The target is a nucleotidyltransferase family protein from Lachnospiraceae, and the sequence here may be just one of its domains. Its site spans two helices, nearby loops and a little strand, mixing hydrophobic and basic side chains. The binder is an antibody Fv, numbered sequentially along each chain. All structures and outcomes here come from computation, and none is measured.

Target sequence: MQTFANTGIKTEVIDEIISFAKKHDIHCVILFGSRARGDFKRTSDIDIAASGGDFDRFALDVDEETSTLLEFDIVDLDRDMQDALRESIRREGRILFEKVRKFLCVIGKYEGYL

Starting design: VH: QVQLVQSGAEVKKPGSSVKVSCKASGGSLYEALVSWVRQAPGQGLEWMGWILPVLGKANYAQKFQGRVIITADESSNTAYMELNSLKSEDTAVYYCAKLYLSDDEPNRIDSIKIKFIWGQGTMVTVSS VL: DIVLTQTPLSLPVSLGDQASISCRSSQSLKNILGIDMLHWYLQKPGQSPKLLIYKASNRSSGVPDRFSGSGSGTDFTLKISRVEAEDLGVYFCSQFFIPSPQTFGAGTKLELK

Predicted starting complex, target first:
């Protein structure tokens, strides 16, 4: 199991995020922002992007039920966003979870086929 | 090194079936997608279908729907393409291709490389 | 299905020439991350296709730096800065997303004048 060293996020919290992604049939979860870059402060938000499944229930569980006091910024990859934000996710992003390992963050389209 | 080795050339009569094997080495097919593509003499590349073995799901080109069956076997690390009700127009070289991702830094999106490795091809000749 | 249109279909060259091949897509080839999922292959006579360029501009392992890919969205170009004899053959662009069909351009035959 790969640890996410230099993110300042407890392994327990990462595991909880993954459990909620599975619970809500999320296809892809990506860490971005300062914690993905490694230039975070102790109080920096945890920035994650997700695609597929029941995004709203996933986001709620992550916000409400994870074992951290840090704030989350959770964005939906399947909705319109600024090009610069999508580029920063691509450039900085570290994959936390894929429903189909090795594929869905990069080559997947989510039109109900999975 | 990833390699795909396909079964040998076949000569078939119209109305029969052919099953081409594609054995992978240097990595599991269950970490990959396998695409089947054919090329008639002097023609371009025509996609037939793919399988994502980890899901056990295949997708077929509309032209071949109902005639083609694509499967994979984990224990032998081999994919198969079966084409039924052969016609002379099915004379072609049949390729399997393995798509997989590799990364220099695990889970870093910008480090992801895409690999497409093709088998050597299998000539299938359909003639009376 | 996503249609890929290559031009030219035949490209006669002299060794040492620069060569340029275009691939246009009927739809954007950007994935959910904005990555251009357009790939280039070379098929030499009697051989299977081999990957040259992936994700529009990234050279596959062992591909010489005289090959370069560029473009974004729907318009893509493969360039060979100085054609060598081993570069002769048919060049295909291709796209592929799960769960969509894989598609290919019709090919561009790079051949001696």
């Amino acid at each position: 199991m790969q640890t996410f060293a230099n993110t300042g996020i407890k392994t327990e919290v990462i595991d909880e995020i993954i459990s909620f992604a599975k619970k809500h049939d999320i296809h892809c979860v990506i860490l971005f922002g300062s914690r993905a870059r490694g230039d975070f402060k102790r109080t920096s938000d945890i920035d994650i992007a997700a695609s597929g499944g029941d995004f709203d229930r996933f986001a709620l569980d992550v916000d409400e039920e994870t074992s951290t006091l840090l704030e989350f910024d959770i964005v939906d990859l399947d909705r319109d966003m600024q090009d610069a934000l999508r580029e920063s996710i691509r450039r900085e992003g570290r994959i936390l979870f894929e429903k189909v390992r090795k594929f869905l963050c990069v080559i997947g389209k989510y039109e109900g086929y999975l | 090194q990833v390699q795909l080795v396909q079964s040998g050339a076949e000569v078939k009569k119209p109305g029969s079936s052919v099953k081409v094997s594609c054995k992978a080495s240097g990595g599991s097919l269950y970490e990959a997608l396998v695409s089947w593509v054919r090329q008639a003499p002097g023609q371009g590349l025509e996609w037939m279908g793919w399988i994502l073995p980890v899901l056990g799901k295949a997708n077929y080109a509309q032209k071949f729907q109902g005639r083609v069956i694509i499967t994979a076997d984990e224990s032998s690390n081999t994919a198969y393409m079966e084409l039924n009700s052969l016609k002379s127009e099915d004379t072609a070289v049949y390729y399997c291709a393995k798509l997989y991702l590799s990364d220099d830094e695990p889970n870093r999106i910008d480090s992801i490389k895409i690999k497409f490795i093709w088998g050597q091809g299998t000539m299938v000749t359909v003639s009376s | 299905d996503i249609v890929l249109t290559q031009t030219p279909l035949s490209l006669p060259v002299s060794l040492g020439d620069q060569a340029s091949i275009s691939c246009r897509s009927s739809q954007s080839l950007k994935n959910i991350l904005g990555i251009d999922m357009l790939h280039w292959y070379l098929q030499k006579p009697g051989q299977s296709p081999k990957l040259l360029i992936y994700k529009a501009s990234n050279r596959s392992s062992g591909v010489p730096d005289r090959f370069s890919g560029s473009g974004s969205g729907t318009d893509f170009t493969l360039k060979i800065s100085r054609v060598e004899a081993e570069d002769l053959g048919v060049y295909f662009c291709s796209q592929f997303f799960i769960p969509s069909p894989q598609t290919f351009g019709a090919g561009t035959k790079l051949e001696l004048k």

At the outset, the heavy chain covers target Val100 and Phe103 and reaches its third loop toward target Ile95. The light chain meets target Ile30, Leu77, Arg90 and much of the stretch from Val106 to Tyr113. Each variant is compared with the parent, the best design up to that point.

The light-chain serine 100 to leucine variant is predicted to bind tighter than the starting design. Serine only grazes target Lys109, and leucine finds no consistent partner, so the local contacts do not explain the gain. Elsewhere, heavy-chain Val54 meets target Val100 and heavy-chain Asn107 hydrogen-bonds to target Glu98, which may reflect a small shift in how the antibody sits. This variant becomes the parent.

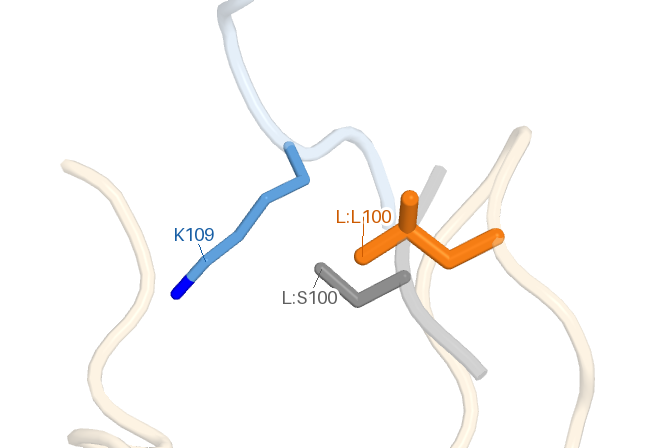
Light-chain serine 100 to leucine beside target Lys109, with the old side chain gray, the new one orange and target residues blue. Only one of the repeated predictions is pictured each time, with dashes for its possible hydrogen bonds; a bond that most other predictions lack is treated as absent in the text.

My read on light-chain proline 99 to valine is a probable large loss in affinity. In the third light-chain loop, proline rests against target Tyr113, which valine hardly reaches. Proline's ring also restricts the backbone, so the cost may lie in loop shape as well as in the lost aromatic contact. Proline stays.

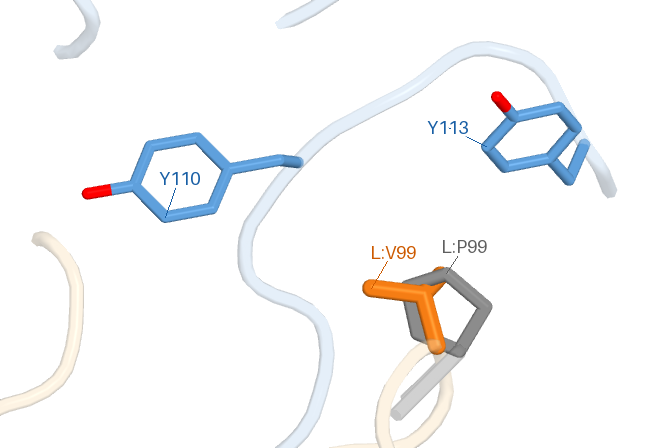
Light-chain proline 99 to valine near target Tyr110 and Tyr113, with the old binder overlaid on the new pose.

If heavy-chain arginine 108 were changed to proline, predicted binding would be essentially untouched. Arginine lies against target Arg94, gaining contact but bringing like charges together. Proline only brushes target Arg91, Gly93 and Arg94, and neighbouring heavy-chain Asn107 loses hydrogen bonds to target Ile95 and Glu98. Relief from repulsion may offset those losses. The parent is unchanged.

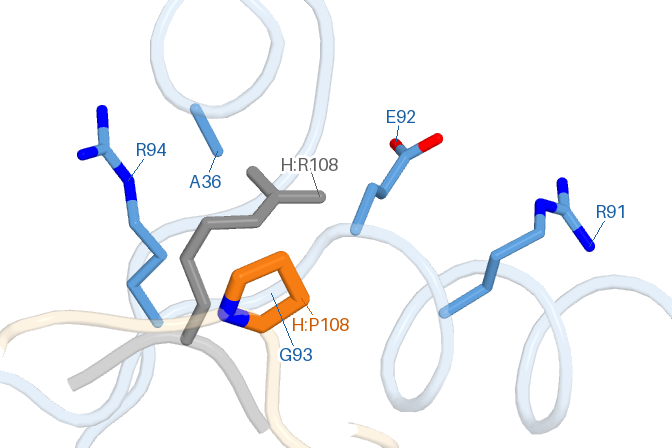
Heavy-chain arginine 108 to proline, with target Ala36 and Arg91 through Arg94.

With light-chain leucine 33 to tryptophan, modelled affinity seems lower than the parent's. Leucine, in the first light-chain loop, contacts target Ile30. Tryptophan keeps that contact, adds target Leu77, Arg86, Ile89 and Arg90, and hydrogen-bonds to the backbone of target Cys105. However, heavy-chain Ile109 loses its backbone bond to target Gly93, suggesting that the large ring fits at a neighbour's expense. Leucine is kept.

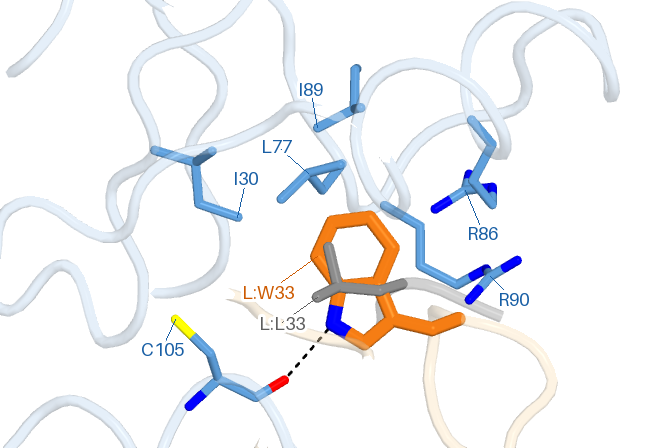
Light-chain leucine 33 to tryptophan among target Ile30, Leu77, Arg86, Ile89, Arg90 and Cys105.

Under heavy-chain valine 54 to arginine, interaction with the target is expected to be disfavoured. Valine gives the second heavy-chain loop a hydrophobic contact with target Val100. Arginine gives this up and places a positive charge near target Arg101, a likely source of repulsion. A new salt bridge from heavy-chain Glu31 to that same target arginine does not rescue the variant, and valine remains.

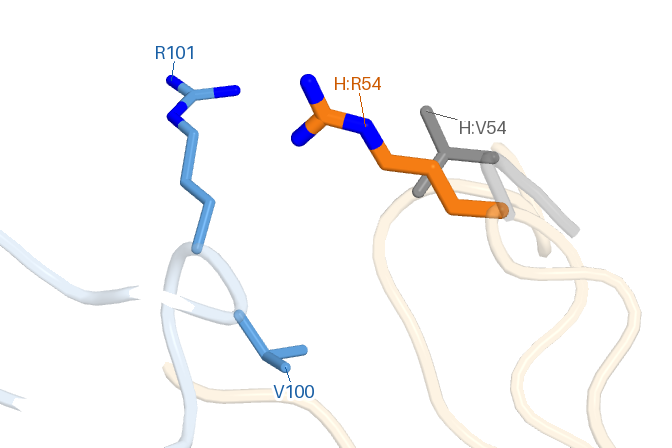
Heavy-chain valine 54 to arginine beside target Val100 and Arg101.

The computed affinity of heavy-chain leucine 101 to isoleucine comes out behind the parent's. Leucine, in the third heavy-chain loop, lies across target Phe103 and Val106. Isoleucine keeps Phe103 but trades Val106 for target Lys102 and Ile107. Both side chains are hydrophobic and equal in size, so branching closer to the backbone probably suits this helix face less well. The substitution is dropped.

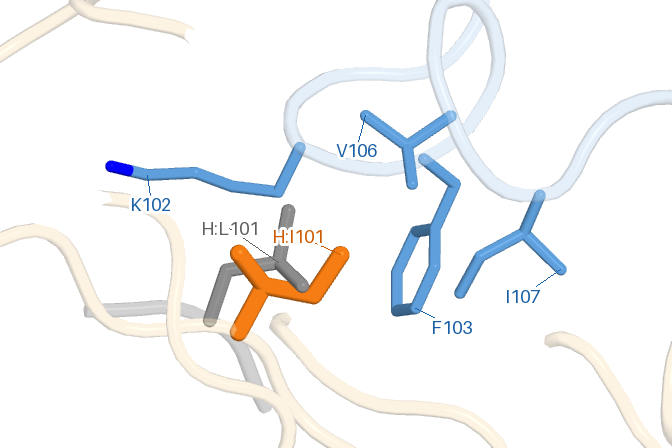
Heavy-chain leucine 101 to isoleucine against target Lys102, Phe103, Val106 and Ile107.

The light-chain leucine 33 to alanine variant is predicted to bind much more weakly than the parent. Where leucine sits against target Ile30, alanine's methyl group makes only glancing contact with Ile30, Arg86 and Arg90, likely leaving hydrophobic space unfilled. Taken with the tryptophan result, this suggests a pocket for a medium-sized side chain, where underfilling costs more than overfilling. Leucine stays.

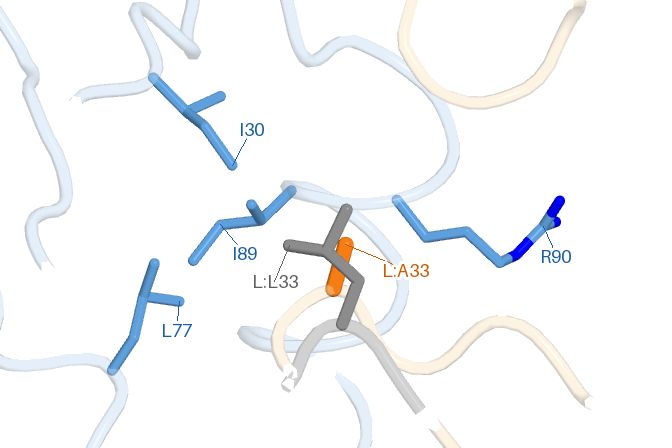
Light-chain leucine 33 to alanine, with target Ile30, Leu77, Ile89 and Arg90.

For light-chain phenylalanine 96 to tryptophan, I read a probable loss in affinity. Phenylalanine only skims target Ile107 in the parent, and tryptophan makes fuller contact with it. Meanwhile, heavy-chain Leu99 and Leu101 both come away from target Phe103. The larger ring may disturb the way the two chains share the target helix. The parent keeps phenylalanine.

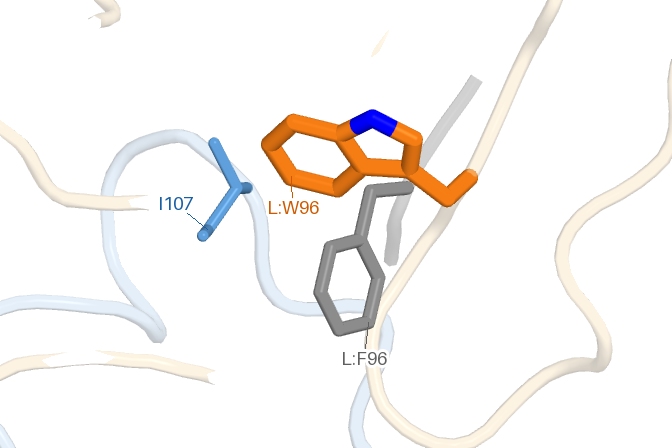
Light-chain phenylalanine 96 to tryptophan beside target Ile107.

Changing light-chain proline 99 to tryptophan would probably compromise predicted binding. Proline's contact with target Tyr113 disappears, and tryptophan merely brushes target Leu104. Light-chain Ile2, Gln27 and Lys30 pick up contacts with target Lys109 or Tyr110, which may be why the loss is smaller than with valine. Neither replacement offers proline's backbone constraint, and proline is retained.

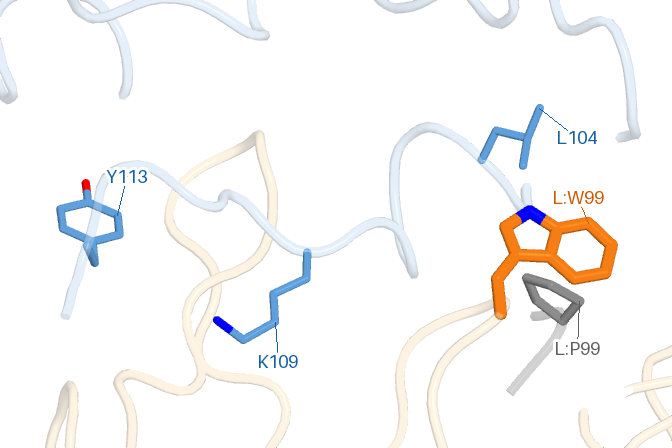
Light-chain proline 99 to tryptophan, with target Leu104, Lys109 and Tyr113.

Heavy-chain isoleucine 112 to aspartate appears to have far lower modelled affinity than the parent. Isoleucine sits loosely by target Ile95 and Val106, while aspartate forms a salt bridge with target Lys102. Heavy-chain Ile109 also loses its backbone bond to target Gly93. Stripping water from a carboxylate in these hydrophobic surroundings plausibly costs more than the ion pair returns. Isoleucine remains.

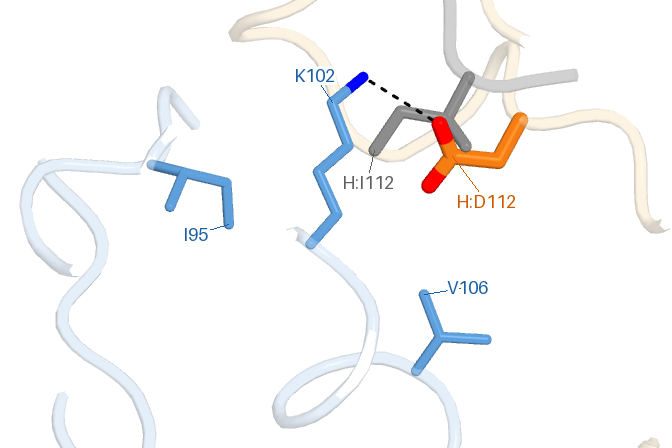
Heavy-chain isoleucine 112 to aspartate near target Ile95, Lys102 and Val106.

With heavy-chain aspartate 103 to tyrosine, the predicted interaction is largely unaffected. Aspartate forms a salt bridge with target Lys102, whereas tyrosine leans on target Ile95. Heavy-chain Leu99 and Leu101 also lose touch with target Phe103. New hydrophobic contact may balance the losses, and the salt bridge looks replaceable. The parent stands.

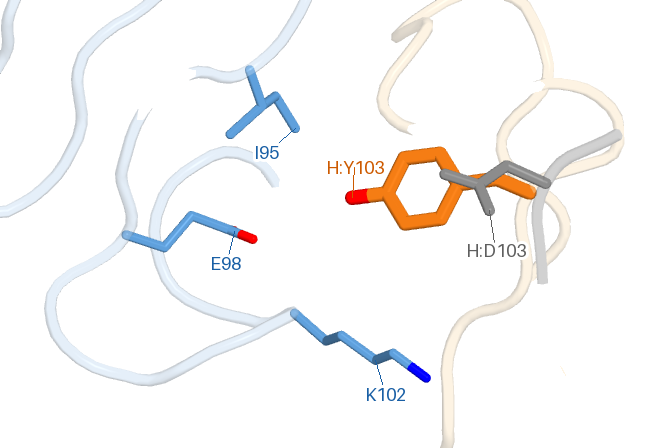
Heavy-chain aspartate 103 to tyrosine, with target Ile95, Glu98 and Lys102.

Set against the parent, heavy-chain leucine 52 to tyrosine falls behind in computed affinity. Leucine contacts target Phe103. Tyrosine keeps that contact, reaches target Val100 and hydrogen-bonds to the backbone of target Arg101. Heavy-chain Val54 loses its own contact with Val100, so the ring may simply displace a neighbour while bringing a polar hydroxyl into a hydrophobic patch. Leucine is kept.

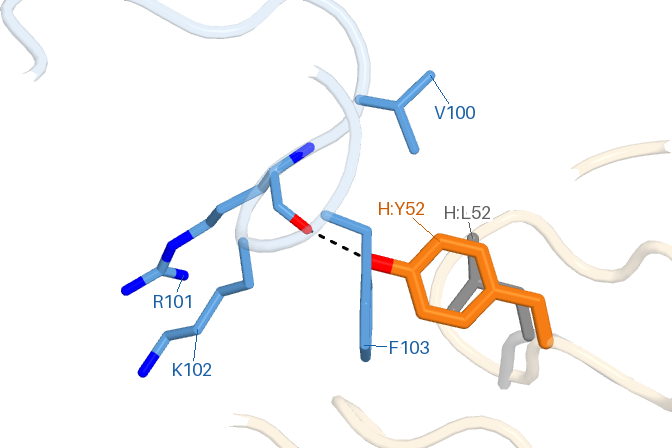
Heavy-chain leucine 52 to tyrosine beside target Val100, Arg101, Lys102 and Phe103.

The light-chain isoleucine 35 to arginine variant is expected to bind more weakly than the parent. Isoleucine lies along target Arg90, whose long side chain offers some nonpolar surface. The new arginine keeps that contact but puts two positive charges close together, and nearby light-chain Leu33 leaves target Ile30. Repulsion is the likely cause, and isoleucine stays.

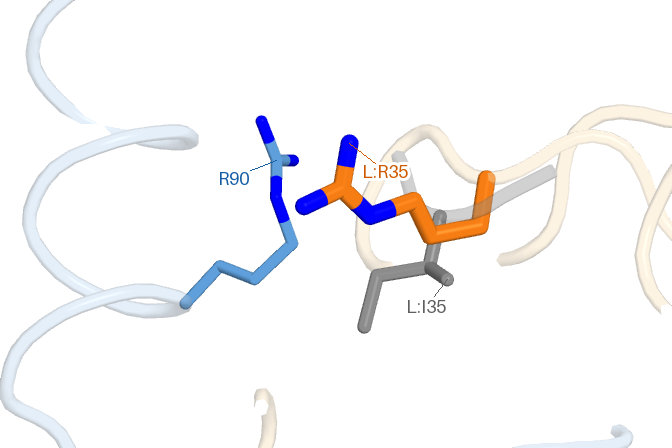
Light-chain isoleucine 35 to arginine next to target Arg90.

My reading of light-chain methionine 37 to glutamine is a probable gain in affinity. Methionine makes nonpolar contact with target Val106 and Ile107. Glutamine, of similar length, instead hydrogen-bonds to the backbone of Val106, as light-chain Asn31 does from the start. Backbone carbonyls near a helix end often lack partners, which may explain why an amide suits this spot. Heavy-chain Leu55 also gains target Leu114, and heavy-chain Ile112 settles against target Val106. This variant, which retains light-chain Leu100, becomes the parent.

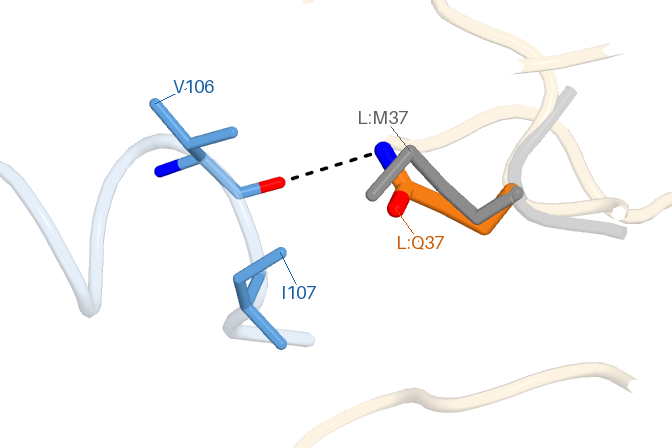
Light-chain methionine 37 to glutamine beside target Val106 and Ile107.

If light-chain proline 99 were changed to aspartate, predicted binding would be severely compromised. In the current parent, proline rests on target Tyr110. Aspartate instead touches target Lys109 and hydrogen-bonds to its backbone, with no salt bridge. Like valine and tryptophan, it gives up both the ring constraint and firm contact with a target tyrosine, the probable common cause. Proline stays.

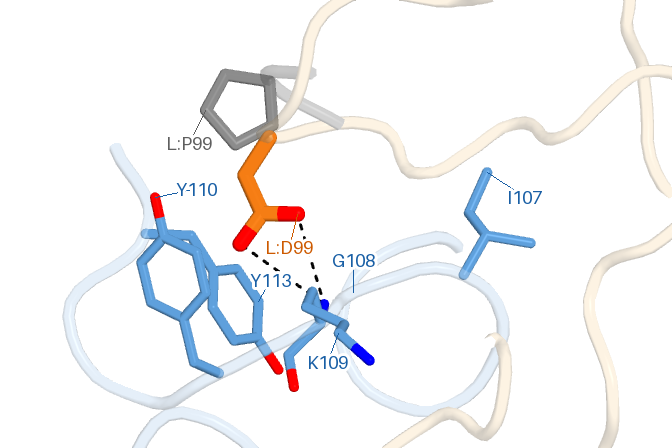
Light-chain proline 99 to aspartate, with target Ile107 through Tyr110 and Tyr113.

Heavy-chain leucine 55 to tyrosine seemingly leaves modelled affinity far below the parent's. Leucine spans target Val100 and Leu114. Tyrosine keeps Val100 and hydrogen-bonds to the backbone of target Arg101, but loses Leu114, while heavy-chain Val54 comes away from Val100. As at heavy-chain position 52, a bulky ring seems to upset a compact aliphatic cluster. The substitution is not kept.

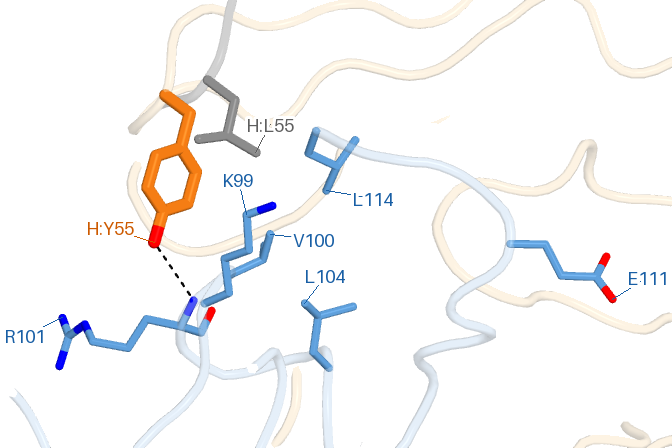
Heavy-chain leucine 55 to tyrosine, with target Lys99, Val100, Arg101, Leu104, Glu111 and Leu114.

Under heavy-chain leucine 33 to isoleucine, the interaction is expected to be about the same. Both side chains contact target Phe103 from the first heavy-chain loop, though light-chain Ile98 loses its contact with that ring in the variant. This position appears to tolerate either branching pattern, unlike heavy-chain position 101. The parent is unchanged.

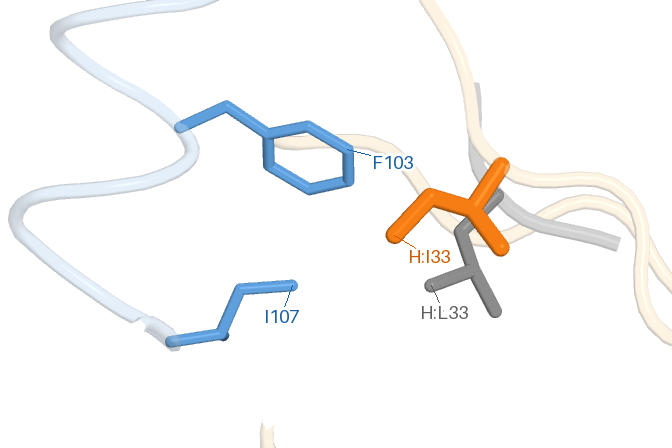
Heavy-chain leucine 33 to isoleucine near target Phe103 and Ile107.

The best design overall carries two light-chain substitutions, serine 100 to leucine and methionine 37 to glutamine. It is predicted to bind far better than the start, with a confidently modelled interface in which light-chain Leu100 now rests against target Lys109.

Final design: VH: QVQLVQSGAEVKKPGSSVKVSCKASGGSLYEALVSWVRQAPGQGLEWMGWILPVLGKANYAQKFQGRVIITADESSNTAYMELNSLKSEDTAVYYCAKLYLSDDEPNRIDSIKIKFIWGQGTMVTVSS VL: DIVLTQTPLSLPVSLGDQASISCRSSQSLKNILGIDQLHWYLQKPGQSPKLLIYKASNRSSGVPDRFSGSGSGTDFTLKISRVEAEDLGVYFCSQFFIPLPQTFGAGTKLELK

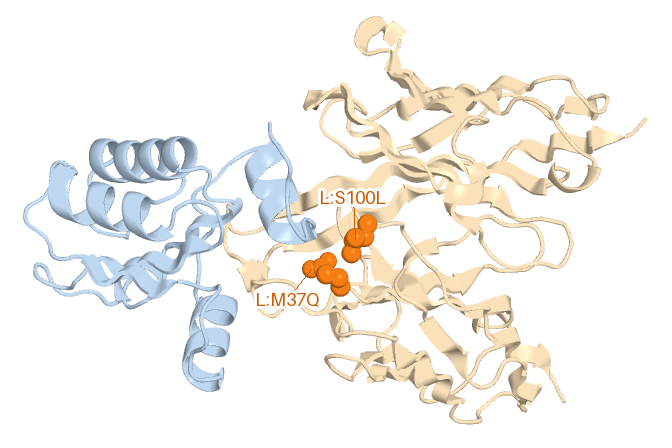
The whole final complex, with the target pale blue, the binder pale orange and the side chains that differ from the start as orange spheres.

The predictions favour a close hydrophobic fit along the target helix from Val100 to Ile107. Heavy-chain Leu33, Leu52, Leu99 and Leu101 gather with light-chain Ile98 around target Phe103, while heavy-chain Val54 and Leu55 cover target Val100. Heavy-chain Ile112 and light-chain Phe96 meet target Val106 and Ile107. A second patch, around target Ile30 and Arg90, takes light-chain Leu33 and Ile35 and heavy-chain Ile109. Medium-sized aliphatic side chains suit most of these positions.

For polar contact, the predictions favour glutamine at light-chain position 37, bonding to the backbone of target Val106. Backbone pairing also ties light-chain Ile98 to target Ile107 and Lys109, and heavy-chain Asn107 and Ile109 to target Ile95 and Gly93, though no substitution tests these directly. Proline is preferred at light-chain position 99, with leucine beside it at 100. Heavy-chain positions 33, 103 and 108 each accept the alternative tried.

The predictions argue against larger aromatic rings at heavy-chain positions 52 and 55 or light-chain positions 33 and 96, and against shrinking light-chain Leu33. They also disfavour new positive charge beside target Arg90 or Arg101, and aspartate at heavy-chain position 112. An added hydrogen bond or salt bridge is unlikely to help when it disturbs the hydrophobic fit around it.